# Fitting a minibinder to a charged site on a Labrys glutathione S-transferase

The chemical problem at this site was mixed charge. The target, a glutathione S-transferase family protein from Labrys, presented acidic loops beside helices carrying both arginines and carboxylates, so a side chain attracted to one residue could be repelled by its neighbor.

Target sequence: MVYTLWGEPDSGSFMVEAALAEAGQDVHLIDIDLTKDEQHNAQYLAINPLGKIPALRFNDGTTIVQSAAILLALSEEHPEARLMPAHDAPDRRHALRWLIHVAAEIYPLIELYDYPLRFAPPETHETAMRSRVRQRIRERWQLVEQAASAEGSFLLSGFSAIDLAIAAISNWAIGNEWRAKECPKLTRITETVAQRPVIAPIWRRHFGEQEN

The starting binder had 69 residues, with two helices and a short N-terminal loop: MGRKSPLRKKADELIDGVDDKFEETKKFLKDLGDDEAFEGVDSLQKRFNRASDKVWKKVREEDARRRRQ

The two are predicted to dock like this:
């Protein structure tokens, strides 16, 4: 089985690439350079009309967008990878709630933080708006911190796709110093994800020490 | 979110870092109950933010330039 992943370093595609690696799956990577606006080329808009990454094409030709949906689909296709608790596991509903919290309550605010003028009039005080959005993102991560286990994974039952989402998305906007001080469990989860054998090279490519 | 230009990365680090220090200082002054000092720091933060908005304009201009390369 060969998946095709449209993505870019330091993006939500990290979560999907890491999930595939945990499932032992090969992937064909197609680079979409957001600095060159390639996400709005006609070819990519045919895949995702919103012009956002990631997108994943499955072996049967089905293409899915939305990182949380992709992670859930992969968890169903590869239950042995334990990307999510089994459908009848006692923590299944808890896991779904918190994956969706990250995907629906936090991740959309990252765009608002990065590109406030997509949402507000051109006369808006951008820095003040970014600061306010940053505080809203931090508040939502503090809820995740309170719910997380202290064991290096969000779920007490162990590694899951929630950890992948935490590691990627809490790496943005909120600041590493603040996260280390105010969210020590999320910091430990991120470190644990980054050090998993199959993820470590993927982590370095996405978030490594490459200075530009 | 994806690959950012060097200018954007630097602007994120510097502007957010300074804004964090303003917020920390304001929290400290609020906990002390020093309303006058709080208002003074808040006023400086607003001036910093207005100056920083010009930086974001330059970031958008650089991003547009890179798209044409």

All structures and outcomes here came from model predictions rather than experiments. Each candidate was built on, and compared with, the best design so far, called the reference. Mutations always refer to the binder.

## The helices and the target's charged face

The first candidate combined K9H and R60E. K9, in helix 1, had only grazed target Q210, while R60, in helix 2, had rested on target L117 and formed a salt bridge with E126. Predicted affinity was lower. H9 barely reached target D10, and E60 put a negative charge beside E126. Trading attraction for repulsion was the likely cost, although the mutations were not tested separately.

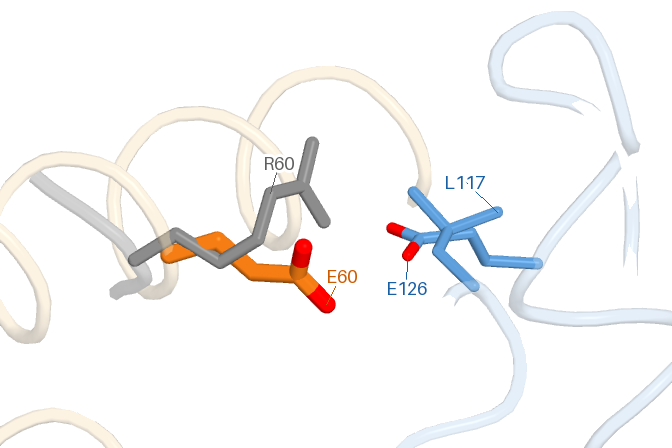
R60E near target L117 and E126, with the old side chain in gray, the new one in orange and target residues in blue. In every panel, a dashed line is a polar contact in that particular model; the text follows the consensus of the predictions, so the two can differ.

D20M replaced a helix 1 aspartate that had paired with target R134 and R138. It came out behind in the prediction. Methionine lay against R138, but that contact probably could not repay the lost salt bridges.

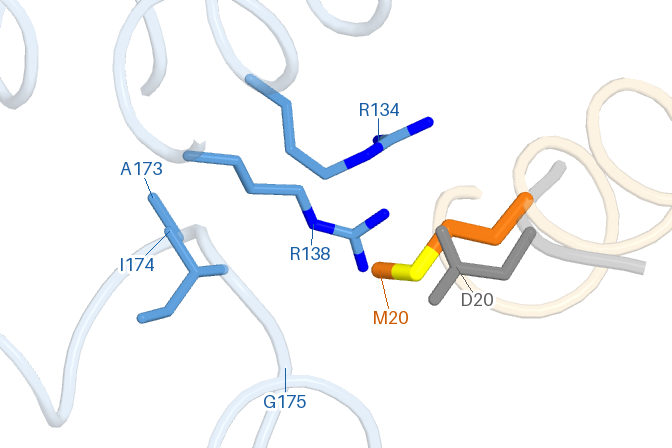
D20M with target R134, R138 and A173.

I15H changed a helix 1 residue that had just brushed target T127. Predicted affinity fell. Histidine packed against T127, so the contacts offered no clear explanation.

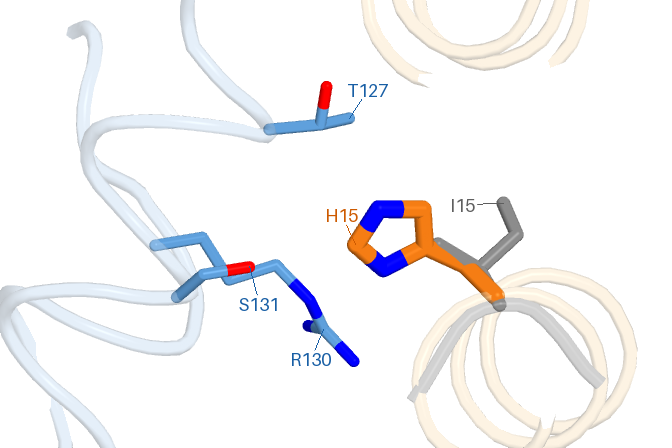
I15H beside target T127, R130 and S131.

## The binder's ends and the target's loops

In the N-terminal loop, R3I removed an arginine that had formed salt bridges with target D31 and D33, leaned on T35 and hydrogen-bonded to E8 through its backbone. The prediction was essentially unchanged, and the reference stayed. Isoleucine kept the backbone bond and packed on target P9, while binder M1 gained contact with target I110, perhaps offsetting the lost charge pairs.

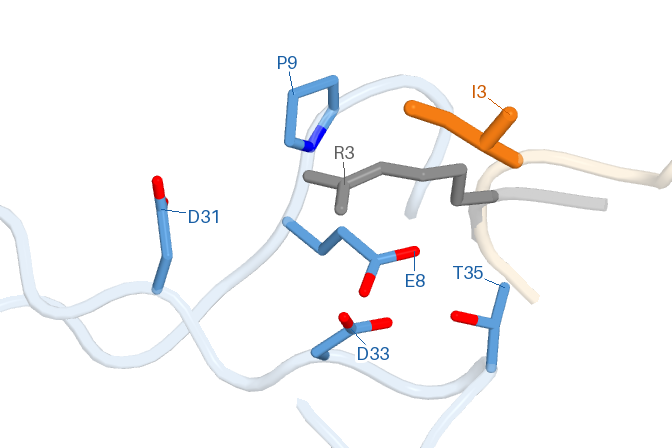
R3I among target E8, P9, D31, D33 and T35.

R67A shortened a residue at the far end of helix 2 that had lain against target K36 and D37. This candidate came out ahead in the prediction and became the reference. A67 made a backbone-to-backbone hydrogen bond with target T35, and binder R3 and R8 gained packing on target D33 and Y115, respectively. The smaller side chain may have let the helix settle against the loop.

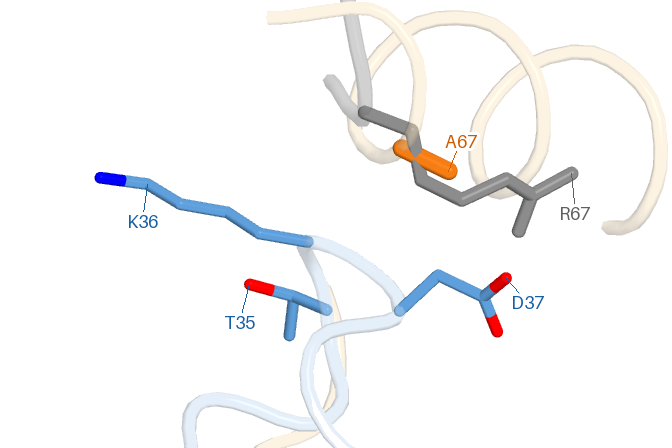
R67A next to target T35, K36 and D37.

## The helices around target R130 and T127

D12Q and W56Y were made together. D12, in helix 1, had paired with target R130 while sitting close to the like-charged D114, and W56, in helix 2, had covered target E126 and R130. The pair had lower predicted affinity. Q12 hydrogen-bonded to D114 and packed on Y113 and R130, and Y56 kept the tryptophan's partners. However, the salt bridge was gone and the N-terminal loop lost its bonds to target D10 and D31. Either mutation could have been responsible.

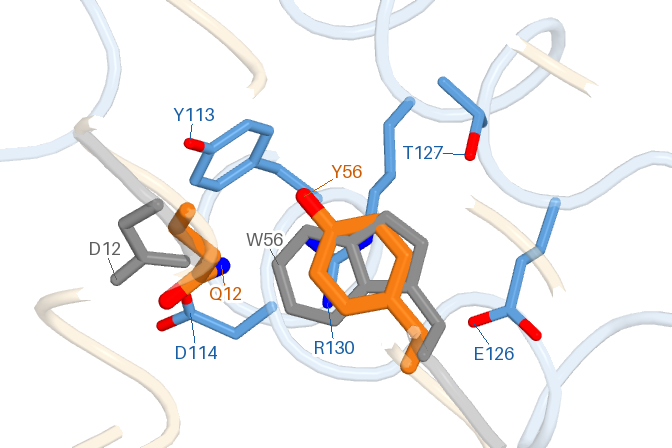
D12Q and W56Y with target Y113, D114, E126 and R130.

I15M returned to the isoleucine at the fringe of target T127. It finished behind the reference in the prediction. Methionine found no stable partner, and the neighboring binder D16 lost interactions with target Y113, R130 and R134. Since histidine had also fared worse, I15 may have helped support the binder's own helix packing.

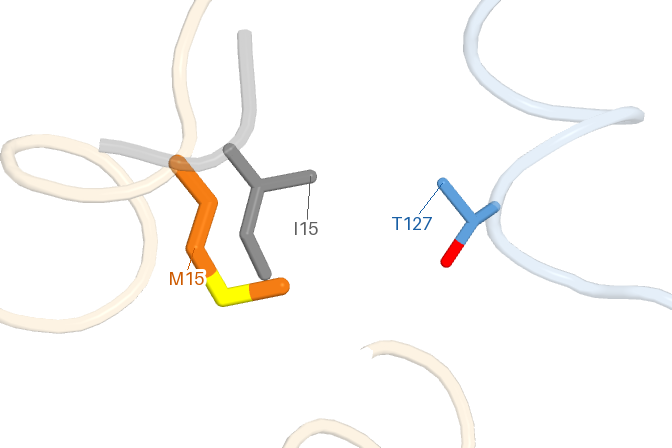
I15M near target T127.

W56D put a carboxylate where the indole had covered target E126 and R130. Predicted affinity dropped sharply. D56 gained a salt bridge with R130 but sat close to E126, and the N-terminal loop lost bonds to target E8, D10 and D31. One ion pair was apparently a poor substitute for a broad ring.

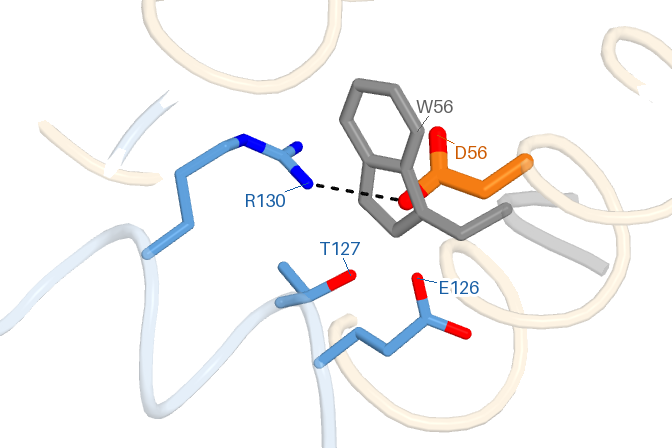
W56D beside target E126, T127 and R130.

## The N-terminal loop and the helix flanks

The next candidate carried M1G and Q45Y. M1 had packed on target I110 and made a backbone hydrogen bond with D10, whereas Q45, in helix 2, had no lasting target contact. Predicted affinity was higher, and both mutations joined R67A in the reference. G1 only skimmed the target, while Y45 hydrogen-bonded to target S131. Tyrosine's reach plausibly helped, but the gain could not be assigned to either mutation alone.

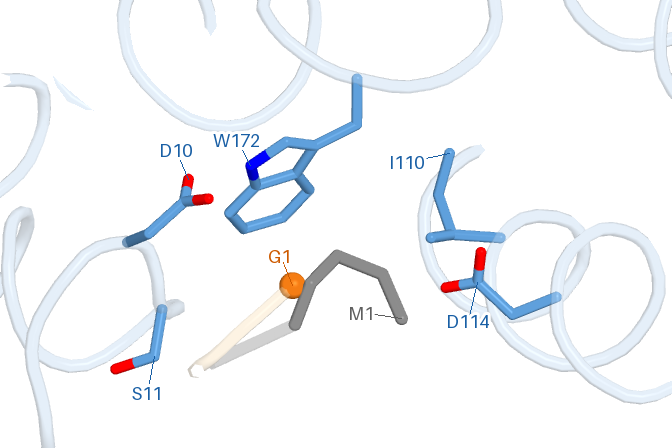
M1G among target D10, S11, I110, D114 and W172.

G2R and R3Y altered adjacent loop residues. G2 had bonded to the backbone of target D10, and R3 by now formed salt bridges with E8 as well as D31 and D33. The prediction put this candidate behind. R2 paired with target D114 and touched W172, and Y3 lay on L34 and T35. These contacts seemingly did not make up for the lost backbone bonds and acidic partners.

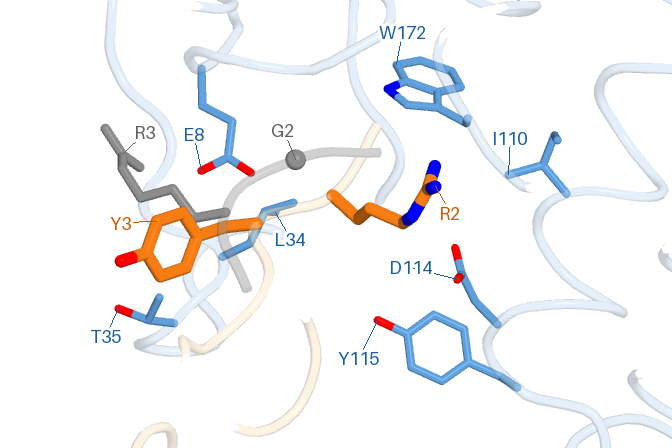
G2R and R3Y with target E8, L34, T35, D114 and W172.

R8P was combined with Y45W. R8, in helix 1, had hydrogen-bonded to the backbone of target D114 and packed on Y115, near the like-charged R130, while Y45 had bonded to S131. Predicted affinity was far lower. The complex could not be modelled reliably, so no new contacts could be read. Proline may have disrupted helix 1, and tryptophan lacked tyrosine's hydroxyl, but their effects were not separated.

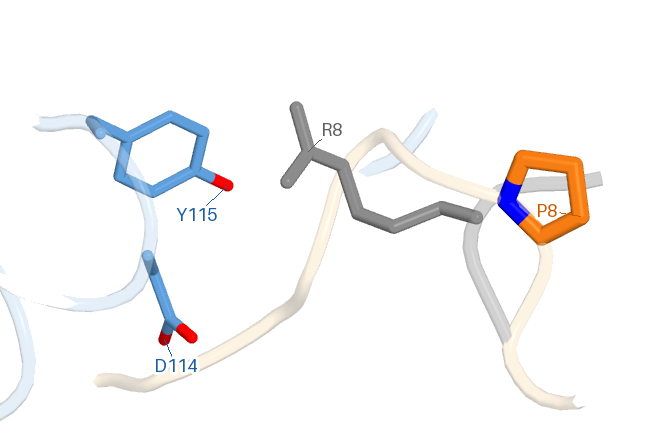
R8P near target D114 and Y115.

S52A took the hydroxyl off a helix 2 residue resting on target T127. The candidate came out level in the prediction and was not kept. Alanine made the same contact, suggesting that the hydroxyl contributed little.

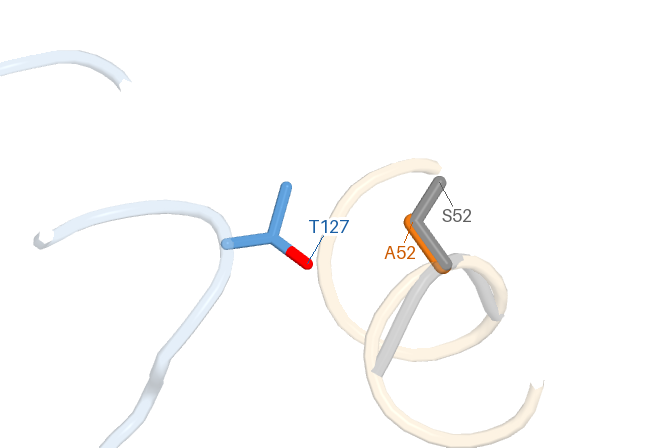
S52A beside target T127.

G17S added a side chain at a helix 1 position with no persistent target contact. Predicted affinity hardly moved, so glycine stayed. Serine did not engage the target either, which probably explained the tie.

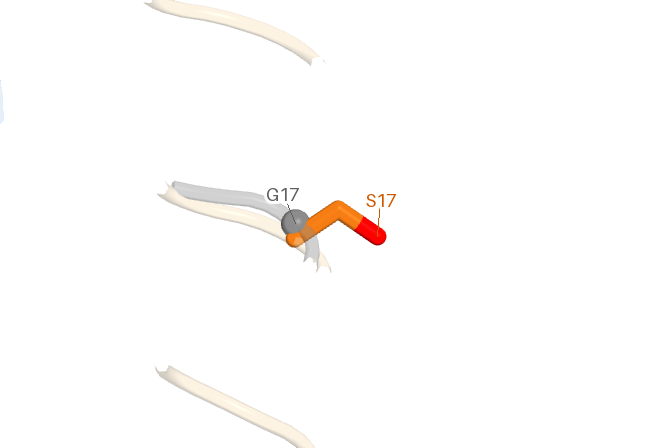
G17S, with no target residue close enough to be drawn.

## Contacts with target T35, E8 and E126

R66T and A67G changed the end of helix 2, where R66 had grazed target T35 and K36, and A67 had bonded to the backbone of T35. This candidate came out far behind in the prediction. Both new residues made only glancing contacts, and the backbone bond disappeared. Threonine and glycine both favor helices less than the residues they replaced, so together they may have frayed this end.

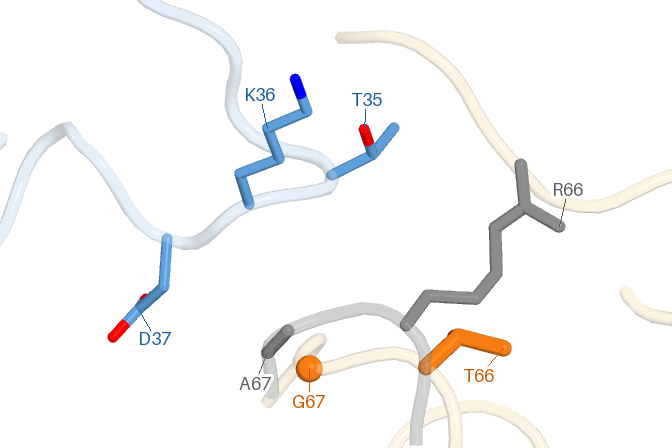
R66T and A67G by target T35, K36 and D37.

R3I was then tried on the updated reference, where the arginine paired with target E8, D31 and D33. This time predicted affinity was lower. Isoleucine retained the backbone bond and packing at E8 but no salt bridges. The earlier tie suggested that arginine's value depended on context, possibly on its added pairing with E8.

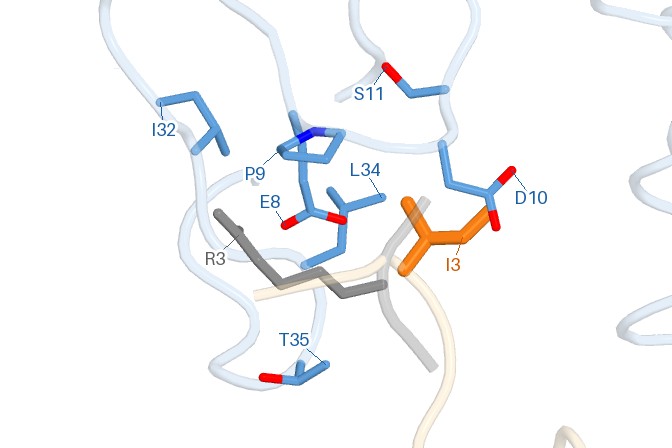
R3I with target E8, P9, L34 and T35.

W56R placed a positive charge where tryptophan had lain across target E126 and R130. The prediction left it far behind. R56 touched both and hydrogen-bonded to T127, but it brought a like charge up to R130, and the N-terminal loop again lost its bonds to D10 and D31. With either charge faring badly, this position appeared to suit a large neutral ring.

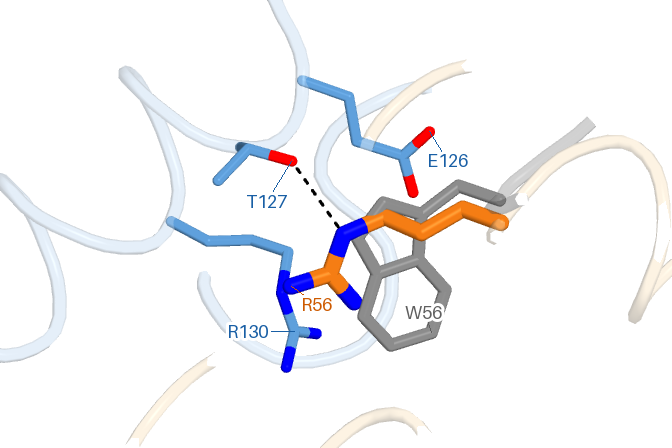
W56R against target E126, T127 and R130.

R3E reversed the charge of the residue paired with target E8, D31 and D33. Predicted affinity went down. Only the backbone bond to E8 survived, as might be expected for a carboxylate facing an acidic patch.

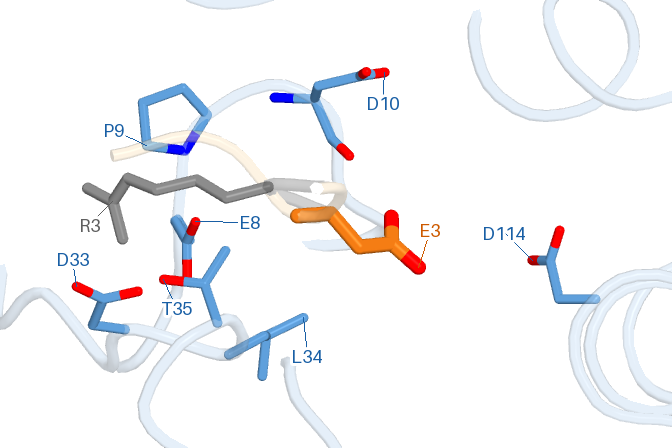
R3E near target E8, D10 and D33.

R3M and A67M put methionines in place of that same arginine and of the alanine bonded to target T35. They came out behind in the prediction. M3 kept the backbone bond to target E8 and packed on E8 and P9, while M67 touched D37 but lost the T35 bond. Both losses could have contributed.

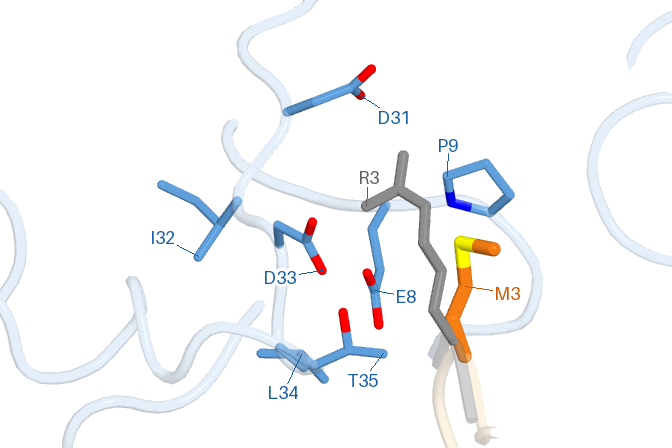
R3M among target E8, P9, D31 and D33.

## The resulting interface

The best design carried M1G, Q45Y and R67A. Its predicted affinity was far higher than that of the start, and its interface was modelled with confidence.

Final sequence: GGRKSPLRKKADELIDGVDDKFEETKKFLKDLGDDEAFEGVDSLYKRFNRASDKVWKKVREEDARRARQ

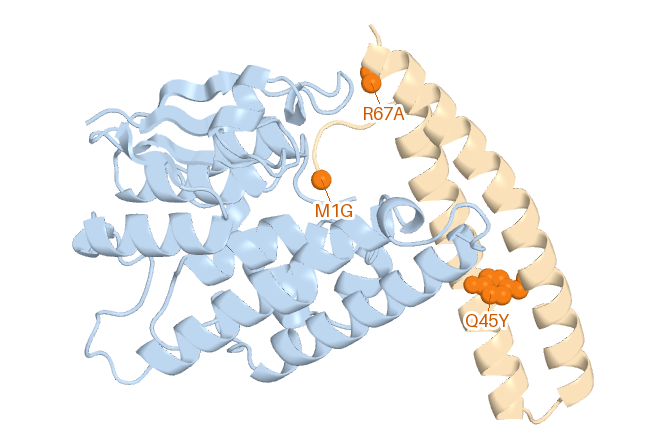
The final complex, with the target in pale blue, the binder in pale orange and the side chains that differ from the start as orange spheres.

## What the target wanted from a binder

The predictions favored charges matched to each patch. Binder D20 paired with target R134 and R138, and the later references did best with R3 facing E8, D31 and D33. Binder D12 and D16 at the target's arginines, R8 at D114 and R60 at E126 belonged to the same network, although none was mutated alone.

Where opposite charges met, at target E126 and R130, the predictions preferred tryptophan at binder position 56. They also favored keeping I15, and the small residues G2 and A67 allowed backbone bonds to the target's loops. Y45, reaching target S131, was favored as a pair with G1, while positions 17 and 52 tolerated small swaps.

The changes to avoid, according to the predictions, were a charge at position 56, a carboxylate at position 3, a hydrophobic replacement for D20 and, with less certainty, helix-weakening residues at position 8 or at 66 and 67.